# Fitting a minibinder to an allophanate hydrolase-related protein

A tryptophan sits on a helix just past a loop of glycine, leucine and proline, offering both a broad ring to lean against and a hydrogen bond donor. It is the landmark of the site on our target, an allophanate hydrolase-related protein from Rhodoferax sp.

Target sequence: VPTVGATAHAPHRLPAAMPDTAAFPSGLVRVAVCGAHLSGLPLNWQLTQREARLVQSTHSAPCYQLFALPGGPPYRPGMLRVAEGGAAIELEVWELSAQNFGSFVAAIPAPLGIGSVELTDGSQVQGFVCEAYATSLAKDISHLGGWRAYLRSIASNTARA

The starting design, a helical minibinder of 63 residues: SYEEQYRRMAKKKGVSIEELIRARAEYEREKNPDMTPEELYAFMRILGLAQDMTLEEFIRLLQ

Co-folded model of the target and the binder:
Amino acid sequence: VPTVGATAHAPHRLPAAMPDTAAFPSGLVRVAVCGAHLSGLPLNWQLTQREARLVQSTHSAPCYQLFALPGGPPYRPGMLRVAEGGAAIELEVWELSAQNFGSFVAAIPAPLGIGSVELTDGSQVQGFVCEAYATSLAKDISHLGGWRAYLRSIASNTARA
Amino acid sequence: SYEEQYRRMAKKKGVSIEELIRARAEYEREKNPDMTPEELYAFMRILGLAQDMTLEEFIRLLQ
């Protein structure tokens, strides 16, 4: 196919930096989830109804604690970055439009929110974090390495009774 | 509830909710082959599924 016209006008470089007030930015945003939004769990529909797709199954850097928060259903963990005594926590990274990310984030109830999460490869991604005030009376489940492992552990304990 | 999500999916697909519960349990067993039927049942109930099903009914479903 000739390169005249279309291909000659489509450089492969990124555009120049956009101004701070760029209207209506578009594109895909990634969000790390660690709990009820994981694939196959009860709130994953909140991602899939927004046309999100799973792009990575991974872990956080080994600097997080995971807690089983009180309240529910739905039951949810809280993940908190710590200076010492952290673990690597199972995560999924999902990708969706900026508009759908906005509506997703707007529905997040306290004490959860979105902040920068460091992945095991050192990269950063927006993801669920928990305000520290909510963890003082919550069960620390960091040693299990993730929410799926926690759910399996309580299923095993239930079955052994 | 998660069970309501499954009921809606079953209606859309023209299958019973029990068929979807069986498929989910088999998926979980594939991922964790050492799970006993009792553990699978407990896990399903923790997720909010199989709430109207006894263990015996669940085991029969997995035959």
């Amino acid at each position: 196919v000739p390169t005249v016209g279309a291909t000659a006008h489509a450089p492969h470089r990124l555009p120049a930096a956009m101004p701070d007030t760029a209207a209506f930015p578009s594109g895909l945003v990634r969000v790390a989830v660690c709990g009820a939004h994981l694939s196959g769990l009860p709130l994953n529909w909140q991602l899939t109804q927004r046309e999100a797709r799973l792009v990575q199954s991974t872990h956080s850097a080994p600097c997080y604690q995971l807690f089983a928060l009180p309240g529910g259903p739905p039951y949810r963990p809280g993940m908190l970055r710590v200076a010492e005594g952290g673990a690597a926590i199972e995560l999924e990274v999902w990708e969706l439009s900026a508009q759908n990310f906005g509506s997703f984030v707007a529905a997040i109830p306290a004490p959860l929110g979105i902040g920068s999460v460091e992945l095991t490869d050192g990269s950063q991604v927006q993801g669920f974090v928990c305000e520290a005030y909510a963890t003082s009376l919550a069960k620390d489940i960091s040693h299990l390495g993730g929410w799926r492992a926690y759910l399996r552990s309580i299923a095993s304990n239930t079955a052994r009774a | 509830s998660y069970e309501e999500q499954y009921r809606r999916m079953a209606k859309k697909k023209g299958v019973s909710i029990e068929e979807l519960i069986r498929a989910r349990a088999e998926y979980e067993r594939e991922k964790n082959p050492d799970m006993t039927p009792e553990e699978l049942y407990a896990f399903m109930r923790i997720l909010g599924l199989a709430q109207d099903m006894t263990l015996e009914e669940f085991i029969r479903l997995l035959q």

The binder's helix 1 meets that tryptophan, W45, and the target loop from G40 to P42. Helix 2 reaches the same loop, while helix 3 lies along a target helix, from L151 to A159.

Each step alters the baseline, meaning the best design so far. All structures and binding outcomes here come from computation, and none has been measured.

## 1. L20->F

The binder's L20, in helix 2, makes no lasting contact with the target. With phenylalanine there, predicted affinity falls sharply, and no reliable pose emerges. Contacts don't explain this, though the larger ring may disturb the binder's own packing.

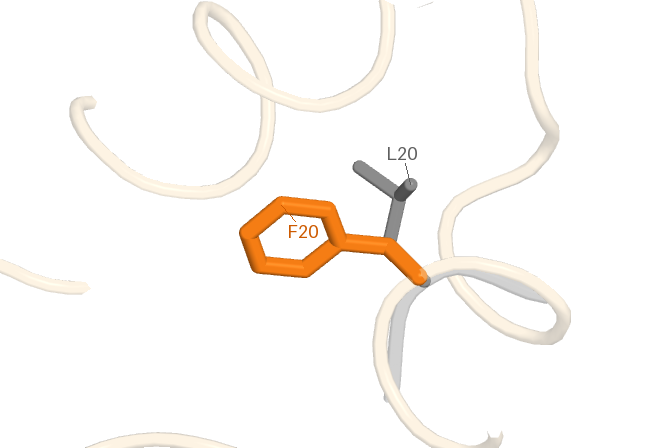
L20->F, with the old side chain gray and the new one orange; target residues, blue in close-ups, are too distant to appear here. Each close-up shows one of several predicted models, with close polar atoms joined by dashes; the discussion ignores those that don't recur across predictions.

## 2. K12->Y/L20->F/Y27->F

None of these binder residues, K12 in helix 1 or L20 and Y27 in helix 2, steadily touches the target. The variant is expected to be a much weaker binder. Its placement is uncertain, and L20->F, damaging by itself, could account for the loss.

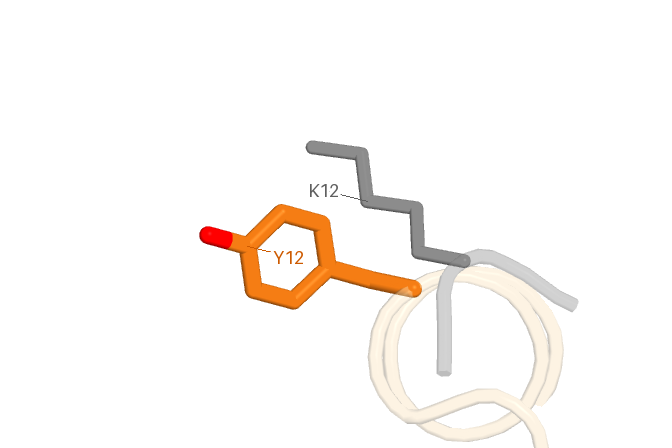
K12->Y, overlaid on the baseline pose, with no target residue near enough to draw.

## 3. E39->K

From helix 3, the binder's E39 hydrogen-bonds to target S156 and rests against it and A159. Reversing the charge is expected to hurt badly. No dependable pose remains, perhaps because lysine brings positive charge toward a target helix already bearing arginines.

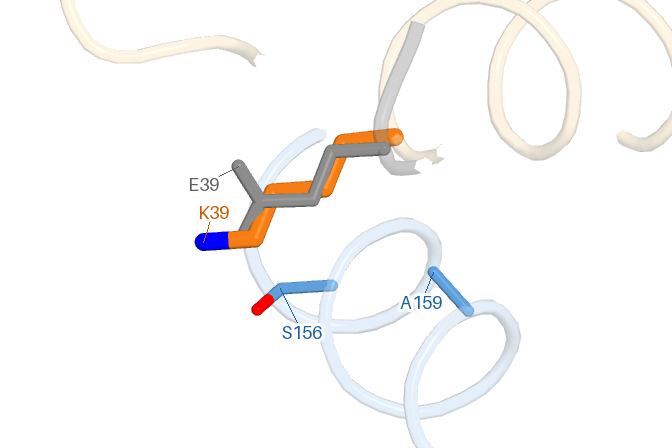
E39->K beside target S156 and A159.

## 4. K31->L

K31, in the binder's helix 2, has no consistent target partner. Predicted affinity is essentially unchanged by leucine, so the change is not kept. L31 finds no steady partner either. Binder E28 gains a salt bridge to target R152 and binder N32 settles against that arginine, without evident benefit.

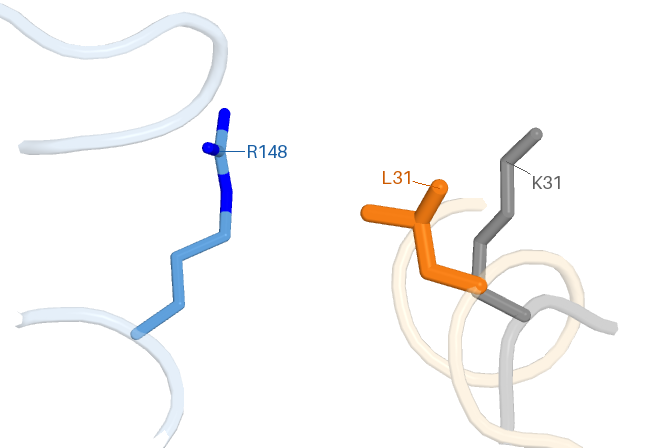
K31->L near target R148.

## 5. I46->A

The binder's I46, in helix 3, nestles against target I154 and A155. Predicted binding is far weaker with alanine, and the complex has no clear arrangement. A methyl group probably cannot cover the hydrophobic patch that isoleucine buries.

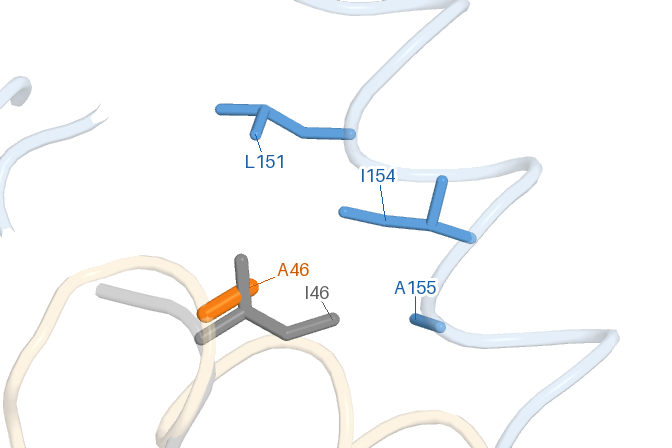
I46->A with target L151, I154 and A155.

## 6. R24->T

R24 extends from the binder's helix 2 to hydrogen-bond with the backbone of target G40. Predicted affinity decreases with threonine, which only grazes G40 and is likely too short to make that bond.

The binder also shifts. Its Q5 loses contact with target P42 and W45, its Y2 trades target P42 for P74, and its Y6 and M9 move against P42.

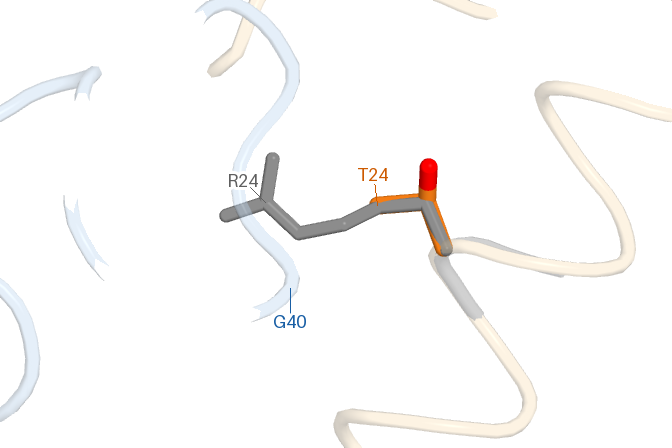
R24->T near target G40, with the old binder overlaid on the new pose.

## 7. E38->V

The binder's E38, in helix 3, merely brushes target A159. Valine is expected to hurt considerably, leaving no convincing pose. So slight a contact doesn't explain the result; valine's poor fit to helices may contribute.

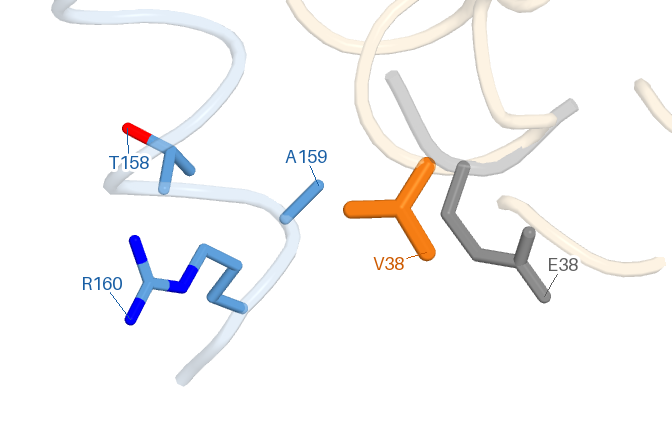
E38->V, overlaid on the baseline pose, with target T158, A159 and R160.

## 8. V15->M/Y27->F/K31->L

V15 lies in a binder loop, Y27 and K31 lie in helix 2, and none holds a steady target contact. Predicted affinity rises, and all three changes enter the baseline.

F27 now lies against target S39 and G40, and L31 against target R148, while M15 has no regular partner. Binder Y2 gains contact with target P73 and P74, and binder Q5 a hydrogen bond to target W45, although binder E39 leaves target A159. Added nonpolar packing from helix 2 is a plausible cause. Still, K31->L alone makes little difference, and no single change can take the credit.

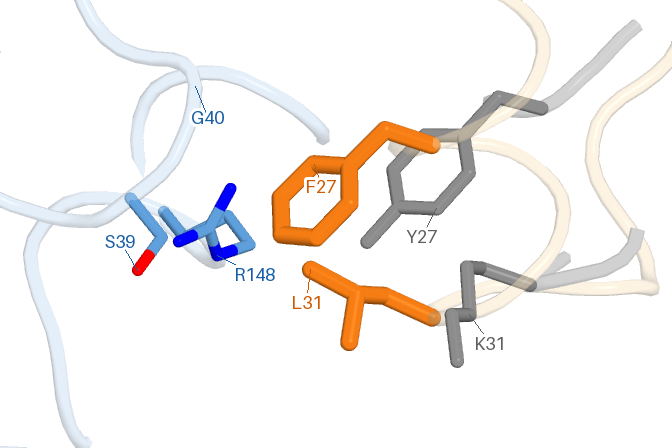
Y27->F and K31->L with target S39, G40 and R148.

## 9. F27->H/E39->R/L47->F

Binder F27 covers target S39 and G40. In helix 3, E39 bonds to target S156, and L47 touches target L41 and P42. Predicted binding is much weaker after these changes, with no trustworthy pose. A positive charge at position 39 is again a suspect, as in step 3, but the other changes may share the blame.

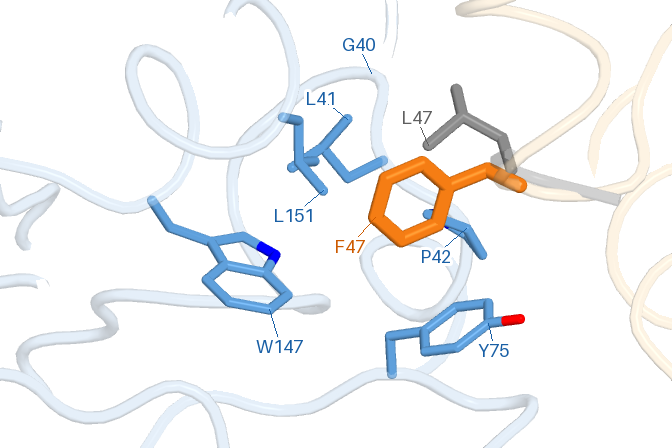
L47->F among target G40, L41, P42, Y75, W147 and L151.

## 10. N32->Q

In the loop after helix 2, the binder's N32 touches and hydrogen-bonds to target R152. With glutamine, predicted affinity increases, and this becomes the baseline.

Q32 keeps the hydrogen bond and now leans on target R148, while binder D34 and E39 both gain salt bridges to R152. The extra methylene may let the amide hold that arginine where the acids can reach it.

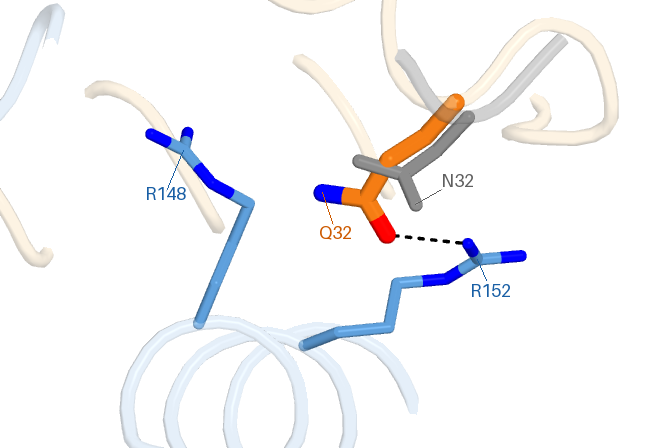
N32->Q with target R148 and R152.

## 11. Q5->N/F27->E/E28->K

Binder Q5, in helix 1, rests on target W45 and hydrogen-bonds to it and to the P42 backbone. In helix 2, F27 contacts target S39 and G40, and E28 forms a salt bridge with target R148. Predicted affinity falls steeply.

The binder adopts a different pose: N5 meets target E84 and G85, E27 pairs with target R152, and K28 has no stable partner. Disrupting several anchors together probably makes the original arrangement unfavorable.

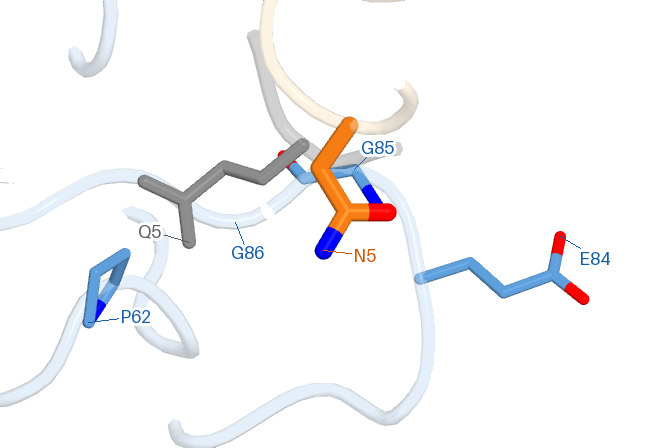
Q5->N with target P62, E84, G85 and G86, the old binder overlaid on the new pose.

## 12. Q5->P

Here only binder Q5 changes, the residue that hydrogen-bonds to target W45 and the P42 backbone. The proline variant is expected to be a far weaker binder. P5 still touches W45, and binder R24 gains packing against target G40, but Q5's hydrogen bonds are gone. Their loss likely matters, and proline may also distort helix 1.

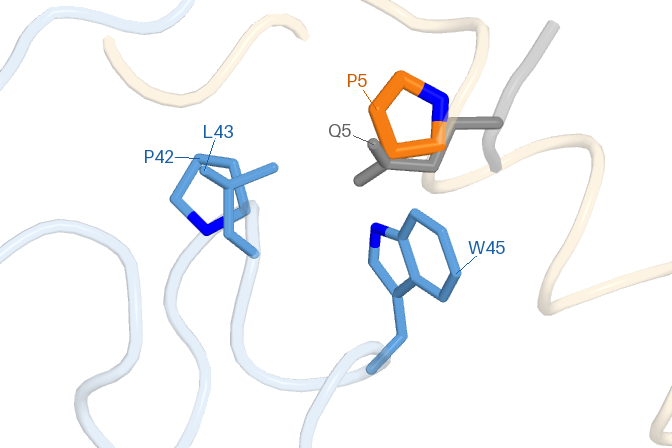
Q5->P beside target P42, L43 and W45.

## 13. Q32->R

The binder's loop residue Q32 lies against target R148 and hydrogen-bonds to R152. Predicted affinity decreases greatly with arginine.

R32 presses its positive charge close to target R152, which loses its salt bridges to binder D34 and E39 while gaining one to E28. Binder Q5 also loses its bond to target P42, though binder R24 adds packing on target G40. Repulsion probably unsettles the network around R152.

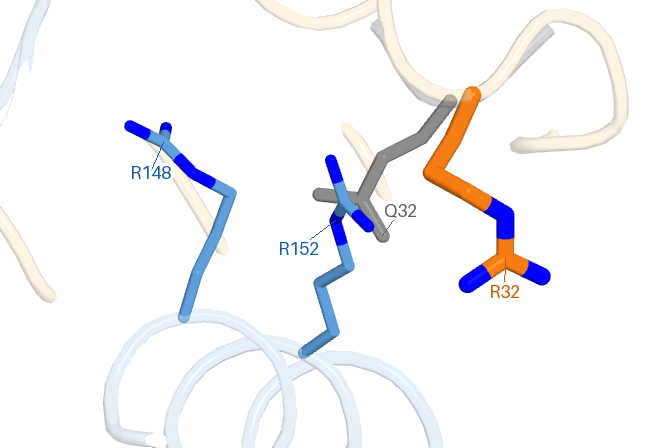
Q32->R with target R148 and R152.

## 14. L47->Q

L47, in the binder's helix 3, sits against target L41 and P42. Glutamine is expected to hurt. It retains the P42 contact but loses L41, suggesting that a polar amide is a poor match for this greasy patch.

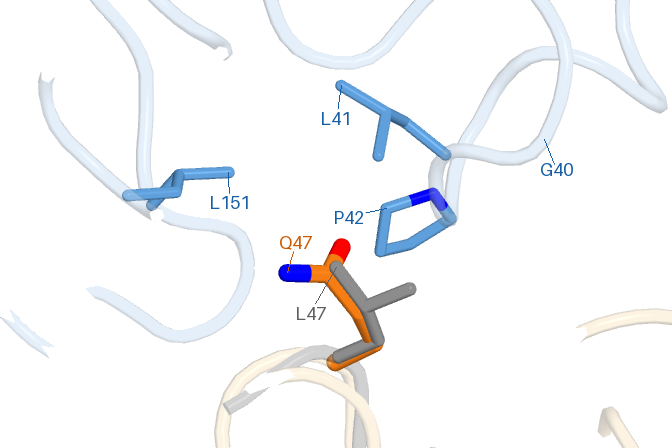
L47->Q with target G40, L41, P42 and L151.

## 15. E28->K

In helix 2, the binder's E28 pairs with target R148. Predicted binding is far weaker with lysine, and the binder cannot be placed reliably. Exchanging attraction for repulsion is the likely reason, and this change alone could explain the loss in step 11.

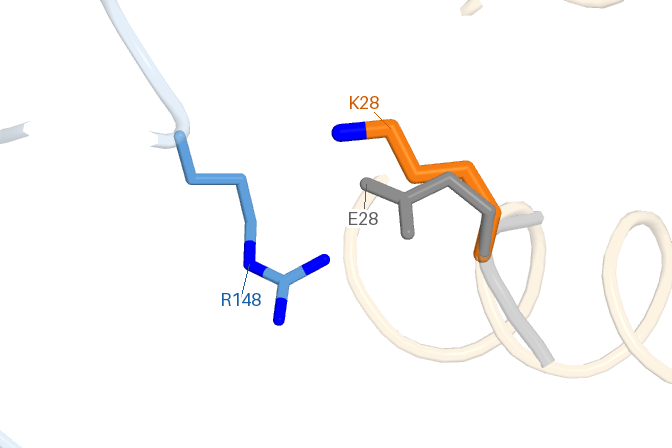
E28->K, overlaid on the baseline pose, near target R148.

## 16. D34->Y

From the loop before helix 3, binder D34 makes a salt bridge to target R152. Tyrosine brings a large fall in predicted affinity, with no well-defined pose. The neutral ring cannot replace the charge, and its bulk may also crowd the loop.

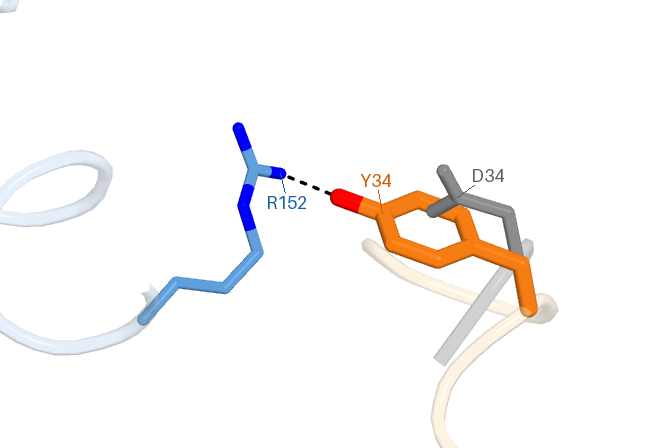
D34->Y beside target R152.

## 17. L31->K/Q32->N/L47->N

Binder L31 and Q32 both touch target R148, Q32 bonds to target R152, and binder L47 contacts target L41 and P42. This combination is expected to be a weaker binder.

K31 puts like charge beside R148, and N47 loses L41. N32 still bonds to R152, but the salt bridges from binder D34 and E39 disappear, mirroring step 10. Binder Q5 loses its bond to P42, while binder R24 gains packing on target G40. Any of the three changes may contribute.

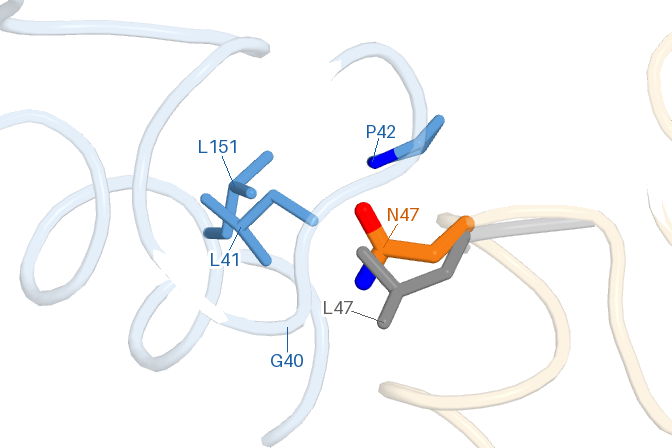
L47->N with target G40, L41, P42 and L151.

## 18. Y6->T/E28->K/L31->F

The binder's Y6, in helix 1, only skims target P42, while its E28 and L31 meet target R148 through charge and packing respectively. Predicted affinity falls a long way, and no credible pose is found. E28->K is costly enough alone that little can be inferred about the other changes.

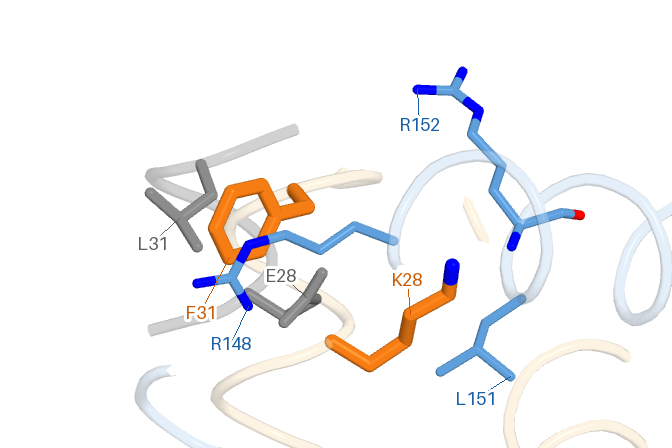
E28->K and L31->F with target R148, L151 and R152.

## What this target wants

The best design is the baseline from step 10, carrying V15->M/Y27->F/K31->L/N32->Q. It is expected to be a much stronger binder than the starting design, and its interface is modelled with confidence.

Final sequence: SYEEQYRRMAKKKGMSIEELIRARAEFERELQPDMTPEELYAFMRILGLAQDMTLEEFIRLLQ

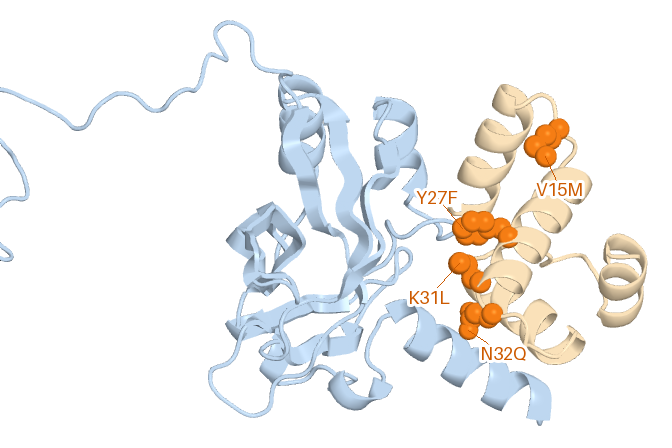
The final complex, with the target pale blue, the binder pale orange and side chains that differ from the start as orange spheres.

Around target R148 and R152, the predictions favor acids at binder positions 28, 34 and 39, with glutamine at 32. Leucine at 31 and phenylalanine at 27 add packing, though their benefit appears only together with methionine at 15.

At the target loop and W45, they favor long hydrogen-bonding side chains: glutamine at binder position 5 and arginine at 24. Positions 46 and 47 suit sizeable aliphatic residues, with isoleucine facing target I154 and A155, and leucine facing target L41 and P42. Binder Y2, M9, M35, A42 and F43 also line the interface, but their alternatives are untested.

The predictions argue against positive charge at binder positions 28, 32 and 39, tyrosine at 34, proline at 5, a small residue at 46 and a polar one at 47. They also disfavor phenylalanine at 20 and valine at 38, so even positions with little or no target contact need care.